Mutating a minibinder against a taro papain-family protein

A tryptophan, with its broad indole ring, is the most distinctive residue of the site considered here. It belongs to a peptidase C1A papain C-terminal domain-containing protein from taro, Colocasia esculenta. The binder is a 67-residue miniprotein with three helices. All the structures and outcomes that follow are model predictions, and none comes from an experiment.

Target sequence: MGIDTDTNYPYTDKQGTCKADRNQEVTIDRHAMVPPYNEKALRKQVAKQPVGSGLDASGHEFQLYTGGIHRAPCTTIRNHAVTIVGYDSEASEDYWIIKNTYGKKWGEEGYLKLPRNVAERDGKCGIAQWPLYPKKSQNPKSSQSILFTIEGKIYVL

Starting binder sequence: MSYEKIKEEFINNLKGVQKQFDLSDEELKLLIEGNRSGLEQIKKSNDPEEIEKIIVFMLMQIGMFLQ

In silico complex, binder last:
């Protein structure tokens, strides 16, 4: 007798998703940005979906983090990408719930609680500087190279 | 290394990106605003190597936005 898997139907398709005819123009996902430096706007977007962002992960306390709300000092110089997956409050302290990429043995099963609604414009560790999420777009992505020239030096993106 | 020149060139390159990818004026405004902290860090720095690392990270983030 195997494990009963019949329950995968009862809660899945109560409201069918609208499926477009395959002959319609294909929309290609593109990123959008949450208004920077705005943790209220960031919370509203995180309530809808995970949001990619960056933070300063260079401090020893971050690297050795095991749990609880991470209040150790950090800069706002971003050097590491993470995913904001939620938010909550404990004892009147607001925090972000963040998925890291260091595996399940780091932090709280691979997750971080980071102070939210801090006084600093950039958010704790810079978390509010560059929040991105995928968004459907009618314009296909370009395959062309992107060149920046800064101080006579050429950068290819 | 002149901060004002770096900032001007960076913004002009973003306007080029706006034309290339048909970005709205609001999208361009957000891209500029999101790089405010990076530009402020460049302004404070006296170290060309640190400045280049900041520029490279800012450009990487723009590339991620455009994908």
């Amino acid at each position: 007798m195997g494990i009963d898997t019949d329950t995968n139907y009862p809660y899945t398709d109560k409201q069918g998703t609208c499926k477009a005819d395959r002959n319609q123009e294909v929309t290609i996902d593109r990123h959008a940005m949450v208004p920077p430096y705005n943790e209220k706007a960031l919370r509203k977007q995180v309530a809808k979906q995970p949001v990619g962002s960056g933070l300063d992960a260079s401090g020893h306390e971050f690297q050795l983090y095991t749990g609880g709300i991470h209040r150790a000092p950090c800069t706002t110089i971003r050097n590491h990408a993470v995913t904001i997956v939620g938010y909550d409050s404990e004892a009147s302290e607001d925090y972000w719930i963040i998925k890291n990429t260091y595996g399940k043995k780091w932090g709280e099963e691979g997750y971080l609680k980071l102070p939210r609604n801090v006084a600093e414009r950039d958010g704790k560790c810079g978390i509010a500087q560059w929040p991105l999420y995928p968004k459907k777009s009618q314009n296909p992505k370009s395959s062309q190279s992107i060149l920046f020239t800064i101080e006579g030096k050429i950068y290819v993106l | 290394m002149s901060y004002e020149k770096i900032k001007e060139e960076f913004i002009n390159n973003l306007k080029g990106v706006q034309k290339q990818f048909d970005l709205s004026d609001e999208e361009l405004k957000l891209l500029i605003e999101g790089n405010r902290s990076g530009l402020e860090q460049i302004k404070k720095s006296n170290d060309p190597e640190e400045i280049e690392k900041i520029i490279v990270f800012m450009l990487m983030q723009i590339g991620m936005f455009l994908q």

Each step mutates the working design, meaning the best binder so far, and compares the variant with it. Mutations are always in the binder, and residues of the other chain are marked as the target's. At the outset, the model cannot place the binder on the target with confidence.

Step 1. The bottom line on E27D, in helix 2, is that predicted binding is about the same. Aspartate keeps the negative charge of glutamate on a side chain one methylene shorter. Neither version yields a reliable complex, so there are no contacts to compare, and the starting sequence remains the working design.

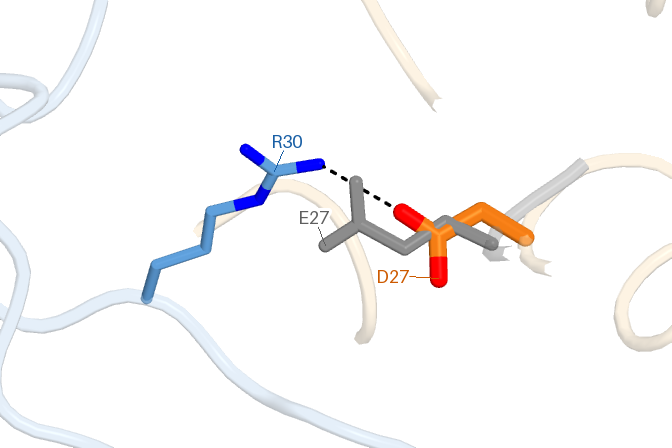
E27D near target R30, with the old side chain in gray, the new one in orange and the target's residues in blue. In every panel, a dashed line is a polar contact in that particular model; the text goes by what most predictions agree on, which may be fewer bonds.

Step 2. Compared with the working design, E9D+Q41N is predicted to bind better. A credible complex now emerges. D9, in helix 1, rests against target I150 and hydrogen-bonds to the backbone of target E151, while N41, in helix 2, lies against target I77. Both mutations shorten a polar side chain and keep its functional group, which may make that group cheaper to hold in place. Since they arrive together, neither can claim the gain alone. Both enter the working design.

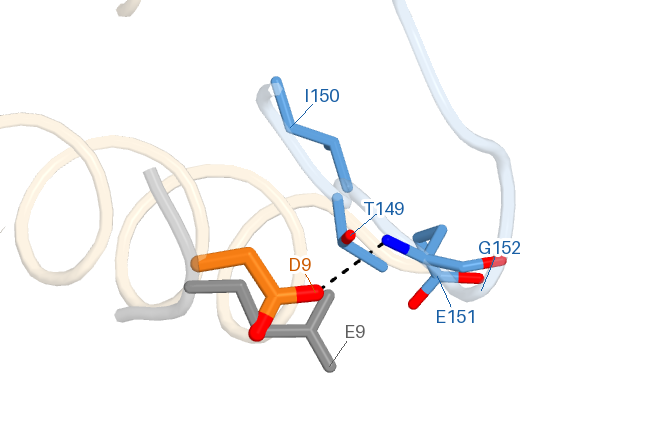
E9D, shown with target T149, I150, E151 and G152.

Step 3. For D9H+L66D, the computed change in binding is a large decrease. The model no longer settles on a complex. In the working design, D9 makes its hydrogen bond to the target backbone, and L66, near the end of helix 3, leans on target I146. Histidine replaces a small carboxylate with a bulkier ring, and aspartate puts a charge where two aliphatic side chains met. Either could be responsible, and both are discarded.

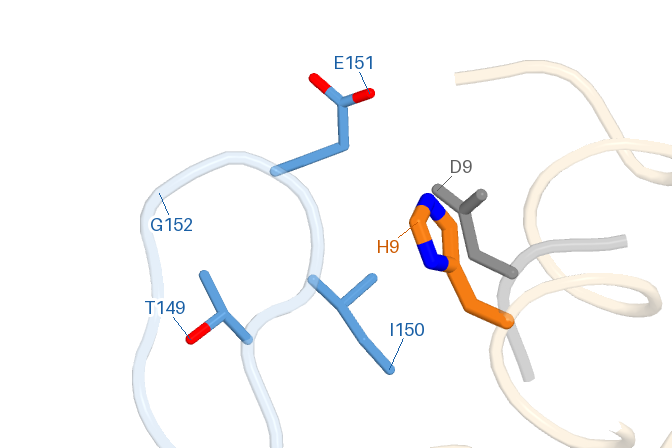
D9H, shown with target T149, I150, E151 and G152.

Step 4. Introduced into helix 3 of the working design, I62V produces a large loss in predicted binding. I62 nestles among target W130, F148 and L157, all large and hydrophobic, whereas the valine variant has no dependable placement. Valine keeps the branching of isoleucine and has just one carbon fewer. The likely lesson is that this patch needs the full reach of the longer side chain, so I62 stays.

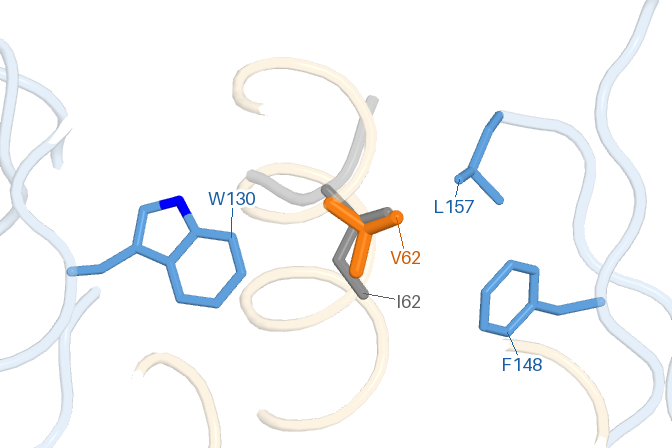
I62V laid onto the earlier design's pose, with target W130, F148 and L157.

Step 5. The predicted affinity of L30V trails that of the working design by a wide margin. L30, in helix 2, sits against target M33, and with valine the position of the binder becomes uncertain. Valine is shorter and branches next to the backbone, which also makes it less comfortable in a helix. A poorer fit against the methionine or a less stable helix could account for the loss. L30 is retained.

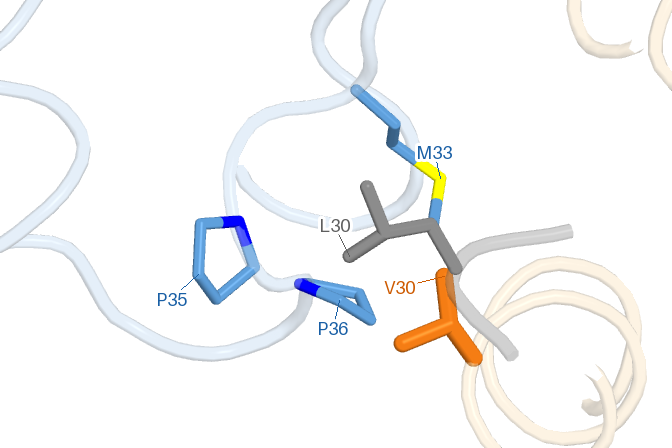
L30V, shown with target M33, P35 and P36.

Step 6. The short version for V56I is that binding is likely worse. V56, in helix 3, contacts the ring of target Y155, and the isoleucine variant cannot be docked with confidence. The added carbon may crowd a spot that valine already fills. Together with step 4, this suggests that valine and isoleucine, similar as they are, need to be chosen position by position. The working design keeps V56.

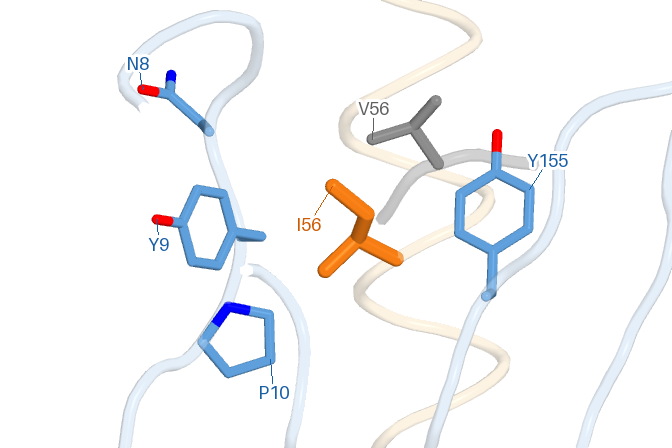
V56I, shown with target N8, Y9, P10 and Y155.

Step 7. For S2G+L66Q, the bottom line is much poorer predicted binding. S2, in the loop at the binder's N-terminus, only grazes target E151, while L66 supplies the hydrophobic contact with target I146. The variant gives no trustworthy complex. Glycine adds backbone freedom, and glutamine offers a polar amide to a nonpolar partner. The change at 66 is the more natural suspect, but the pair cannot establish that, and neither mutation is kept.

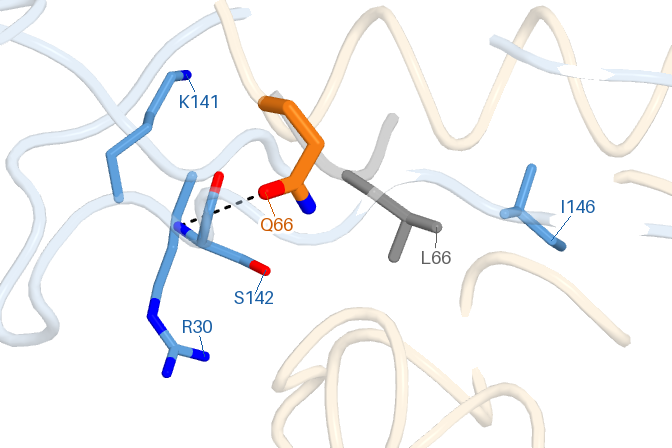
L66Q, shown with target R30, K141, S142 and I146.

Step 8. Set against the working design, L66H is predicted to bind far worse. The leucine contact with target I146 again gives way to an unresolved complex, and this time position 66 is the only change. Aspartate, glutamine and histidine have now all appeared there in variants that lose heavily. Each is more polar than leucine, which suggests that target I146 needs a nonpolar neighbor. L66 remains.

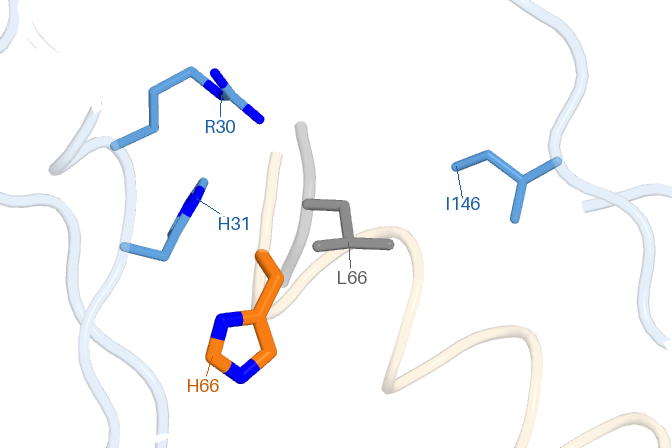
L66H laid onto the earlier design's pose, with target R30, H31 and I146.

Step 9. With Q67D, computed binding decreases sharply. Q67, the binder's last residue, only brushes target R30 and H31, yet the aspartate variant has no convincing binding mode. An acid near an arginine might look attractive, and such light contacts do not explain the result. The mutation is dropped.

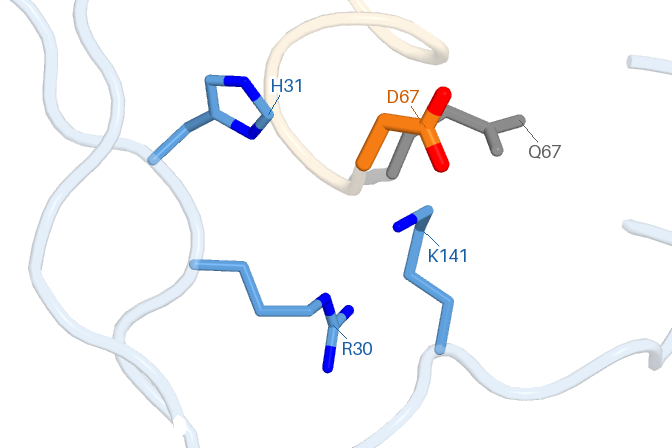
Q67D laid onto the earlier design's pose, with target R30, H31 and K141.

Step 10. Placed in helix 2, G38S produces a large gain in predicted binding. Glycine has no persistent contact with the target, whereas the serine hydroxyl hydrogen-bonds to target R78. The surroundings shift too. Binder N41 gains hydrogen bonds to target T76, including its backbone, and binder E50 comes to rest on target I77, although binder N35 loses its contact with target W130. Serine probably helps by giving the arginine a small polar partner, and it may also steady the helix by replacing a flexible glycine. G38S joins the working design.

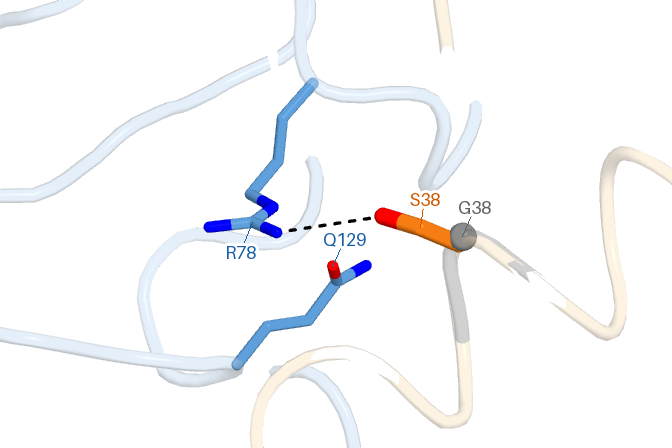
G38S, shown with target R78 and Q129.

Step 11. The affinity computed for I42L falls far below that of the working design. Neither isoleucine nor leucine at this helix 2 position makes a lasting contact with the target, so the contacts offer no explanation. The two are isomers, and moving the branch might disturb how the binder's own helices fit together, but that is conjecture. I42 is kept.

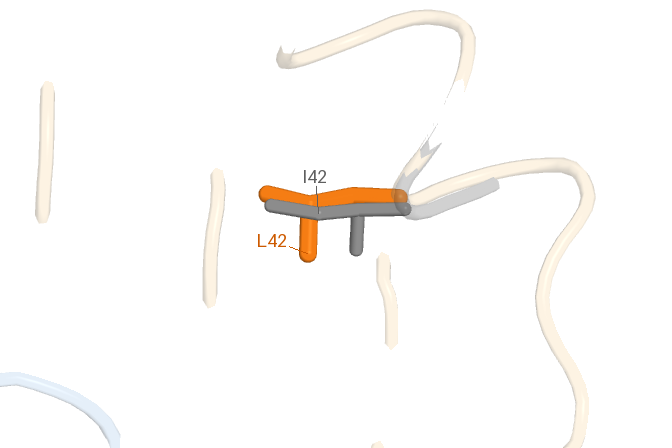
I42L, with no target residue close enough to be drawn.

Step 12. In short, F65V is likely to weaken binding. F65, in helix 3, spreads its ring across target H31, M33, W130 and L132. Of these, valine packs only on L132, though it also reaches target I28 and has a backbone hydrogen bond to target H31. Helix 2 shifts its contacts as well: binder E27 hydrogen-bonds to the backbone of target D29, and binder L30 and L31 meet target I28. Meanwhile, binder L31 leaves target W130, and binder E33 and R36 lose their backbone hydrogen bonds to target Y37. The new contacts apparently do not make up for a ring that spans the hydrophobic patch, so F65 stays.

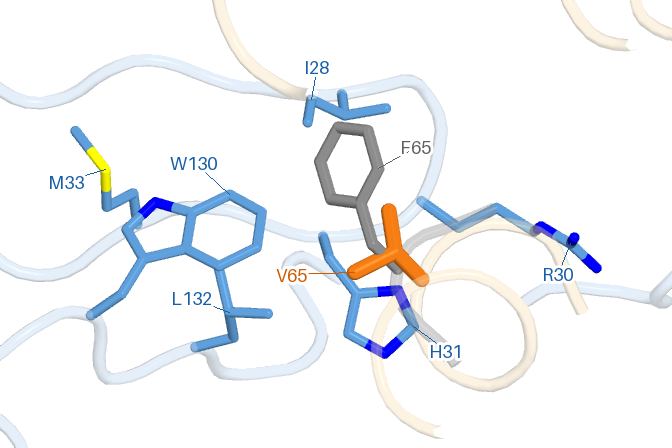
F65V, shown with target I28, R30, H31, M33, W130 and L132.

Step 13. The bottom line on S2Y is poorer predicted binding. Tyrosine turns the glancing contact of serine with target E151 into real packing, but binder E50 loses its contact with target I77. A ring laid against a charged loop residue may offer too little to offset a shift elsewhere in the interface. The working design keeps S2.

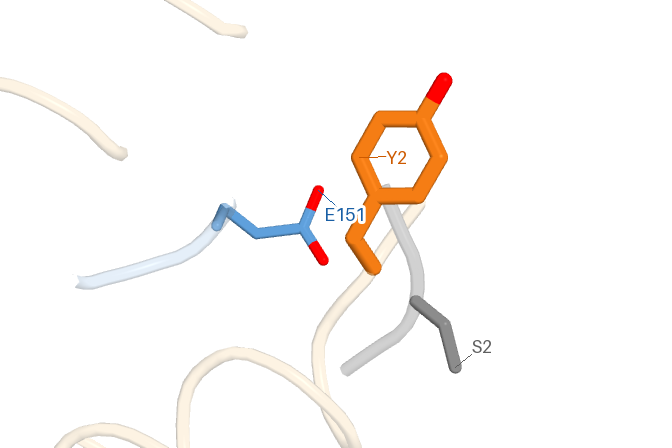
S2Y, shown with target E151.

Step 14. Weighed against the working design, Q61E is predicted to bind better. Q61, in helix 3, hydrogen-bonds to target R78 and lies along target W130. Glutamate has nearly the same shape, so it preserves the tryptophan contact while turning the hydrogen bond into a salt bridge. Binder N35 and the backbone of binder G34 also gain hydrogen bonds to target R78. The likely benefit is a complementary charge that holds the arginine where other binder groups can reach it. Q61E is carried forward.

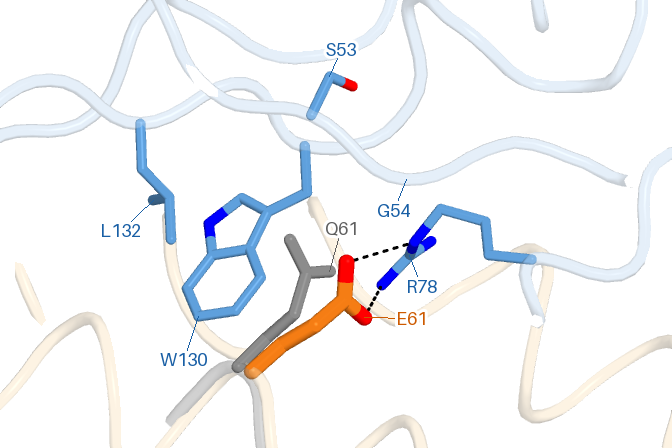
Q61E, shown with target S53, G54, R78, W130 and L132.

Step 15. For G34E, the model predicts a steep drop in binding. G34, in helix 2, hydrogen-bonds to target R78 through its backbone, and with glutamate no well-defined complex is found. Glycine probably lets the helix approach so closely that a long, charged side chain has no room. An acid near this arginine seems to help only where it fits, and G34 is retained.

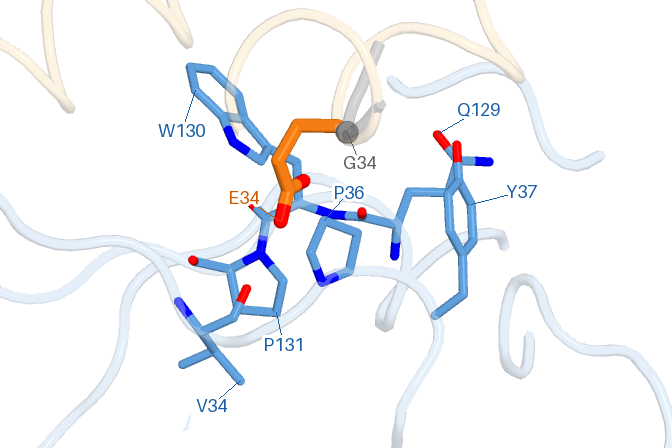
G34E laid onto the earlier design's pose, with target V34, P36, Y37, Q129, W130 and P131.

Step 16. Introduced together, N13S+L30Y produce a large loss in predicted binding. In helix 1, serine preserves the contact of N13 with target F148 and its hydrogen bond to the backbone of target T149. Y30 keeps the contacts of leucine with target M33 and P36, extends to target W130 and L132, and hydrogen-bonds to the backbone of target V34 and P131. Elsewhere, binder F10 gains target I150, binder Q20 bonds to the backbone of target S145, and binder I62 trades target L157 for F148. The backbone bond from binder G34 to target R78 disappears. The bulky ring may nudge helix 2 out of place, but the two mutations cannot be separated, and neither is adopted. A richer set of contacts can still accompany a worse prediction.

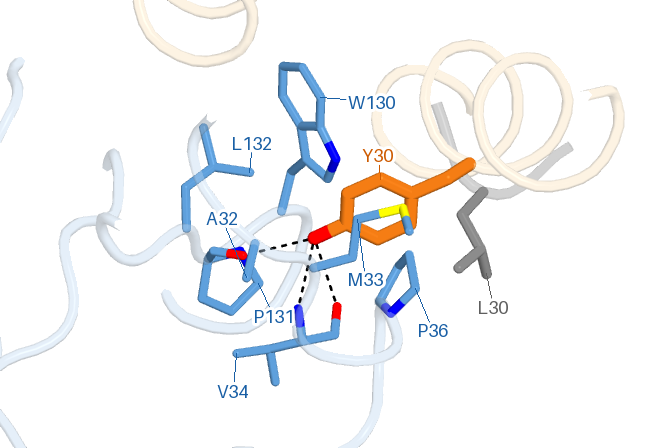
L30Y, shown with target A32, M33, V34, P36, W130, P131 and L132.

The best design overall is the one from step 14, carrying E9D+G38S+Q41N+Q61E. It is predicted to bind far better than the starting sequence, and its interface is modelled with confidence.

Final binder sequence: MSYEKIKEDFINNLKGVQKQFDLSDEELKLLIEGNRSSLENIKKSNDPEEIEKIIVFMLMEIGMFLQ

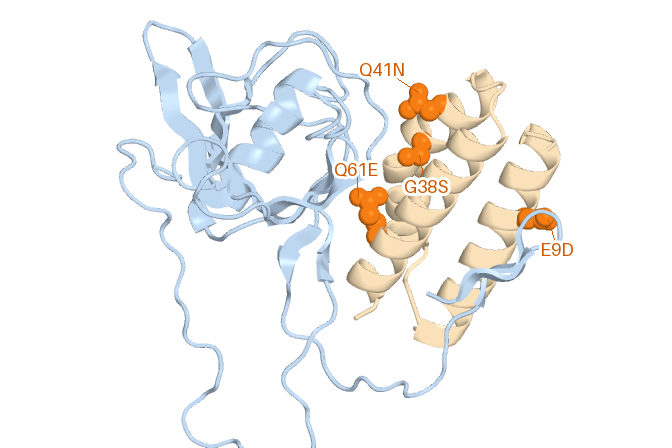
The whole final complex, with the target in pale blue, the binder in pale orange and the side chains that differ from the start as orange spheres.

For this target, the predictions favor closely fitted hydrophobic side chains over the surface formed by its M33, W130, L132, I146, F148, Y155 and L157. On the binder, that means an aromatic ring at 65, isoleucine at 62, valine at 56 and leucine at 30 and 66. Binder F10, L14 and V17 also cover target F148, and binder F57 and L59 pack broadly, though none of these is tested by mutation.

On the polar side, the predictions favor surrounding target R78 with a carboxylate at binder position 61, a small hydroxyl at 38, the amide of N35 and the backbone of a glycine at 34. Binder D9 and N41, favored as a pair, add short polar side chains that hydrogen-bond to the target at E151 and T76.

The models disfavor smaller side chains at binder positions 30, 62 and 65, added bulk at 2, 34 and 56, and polar residues at 66. Even positions with little or no target contact call for care, since both I42L and Q67D are predicted to be very costly.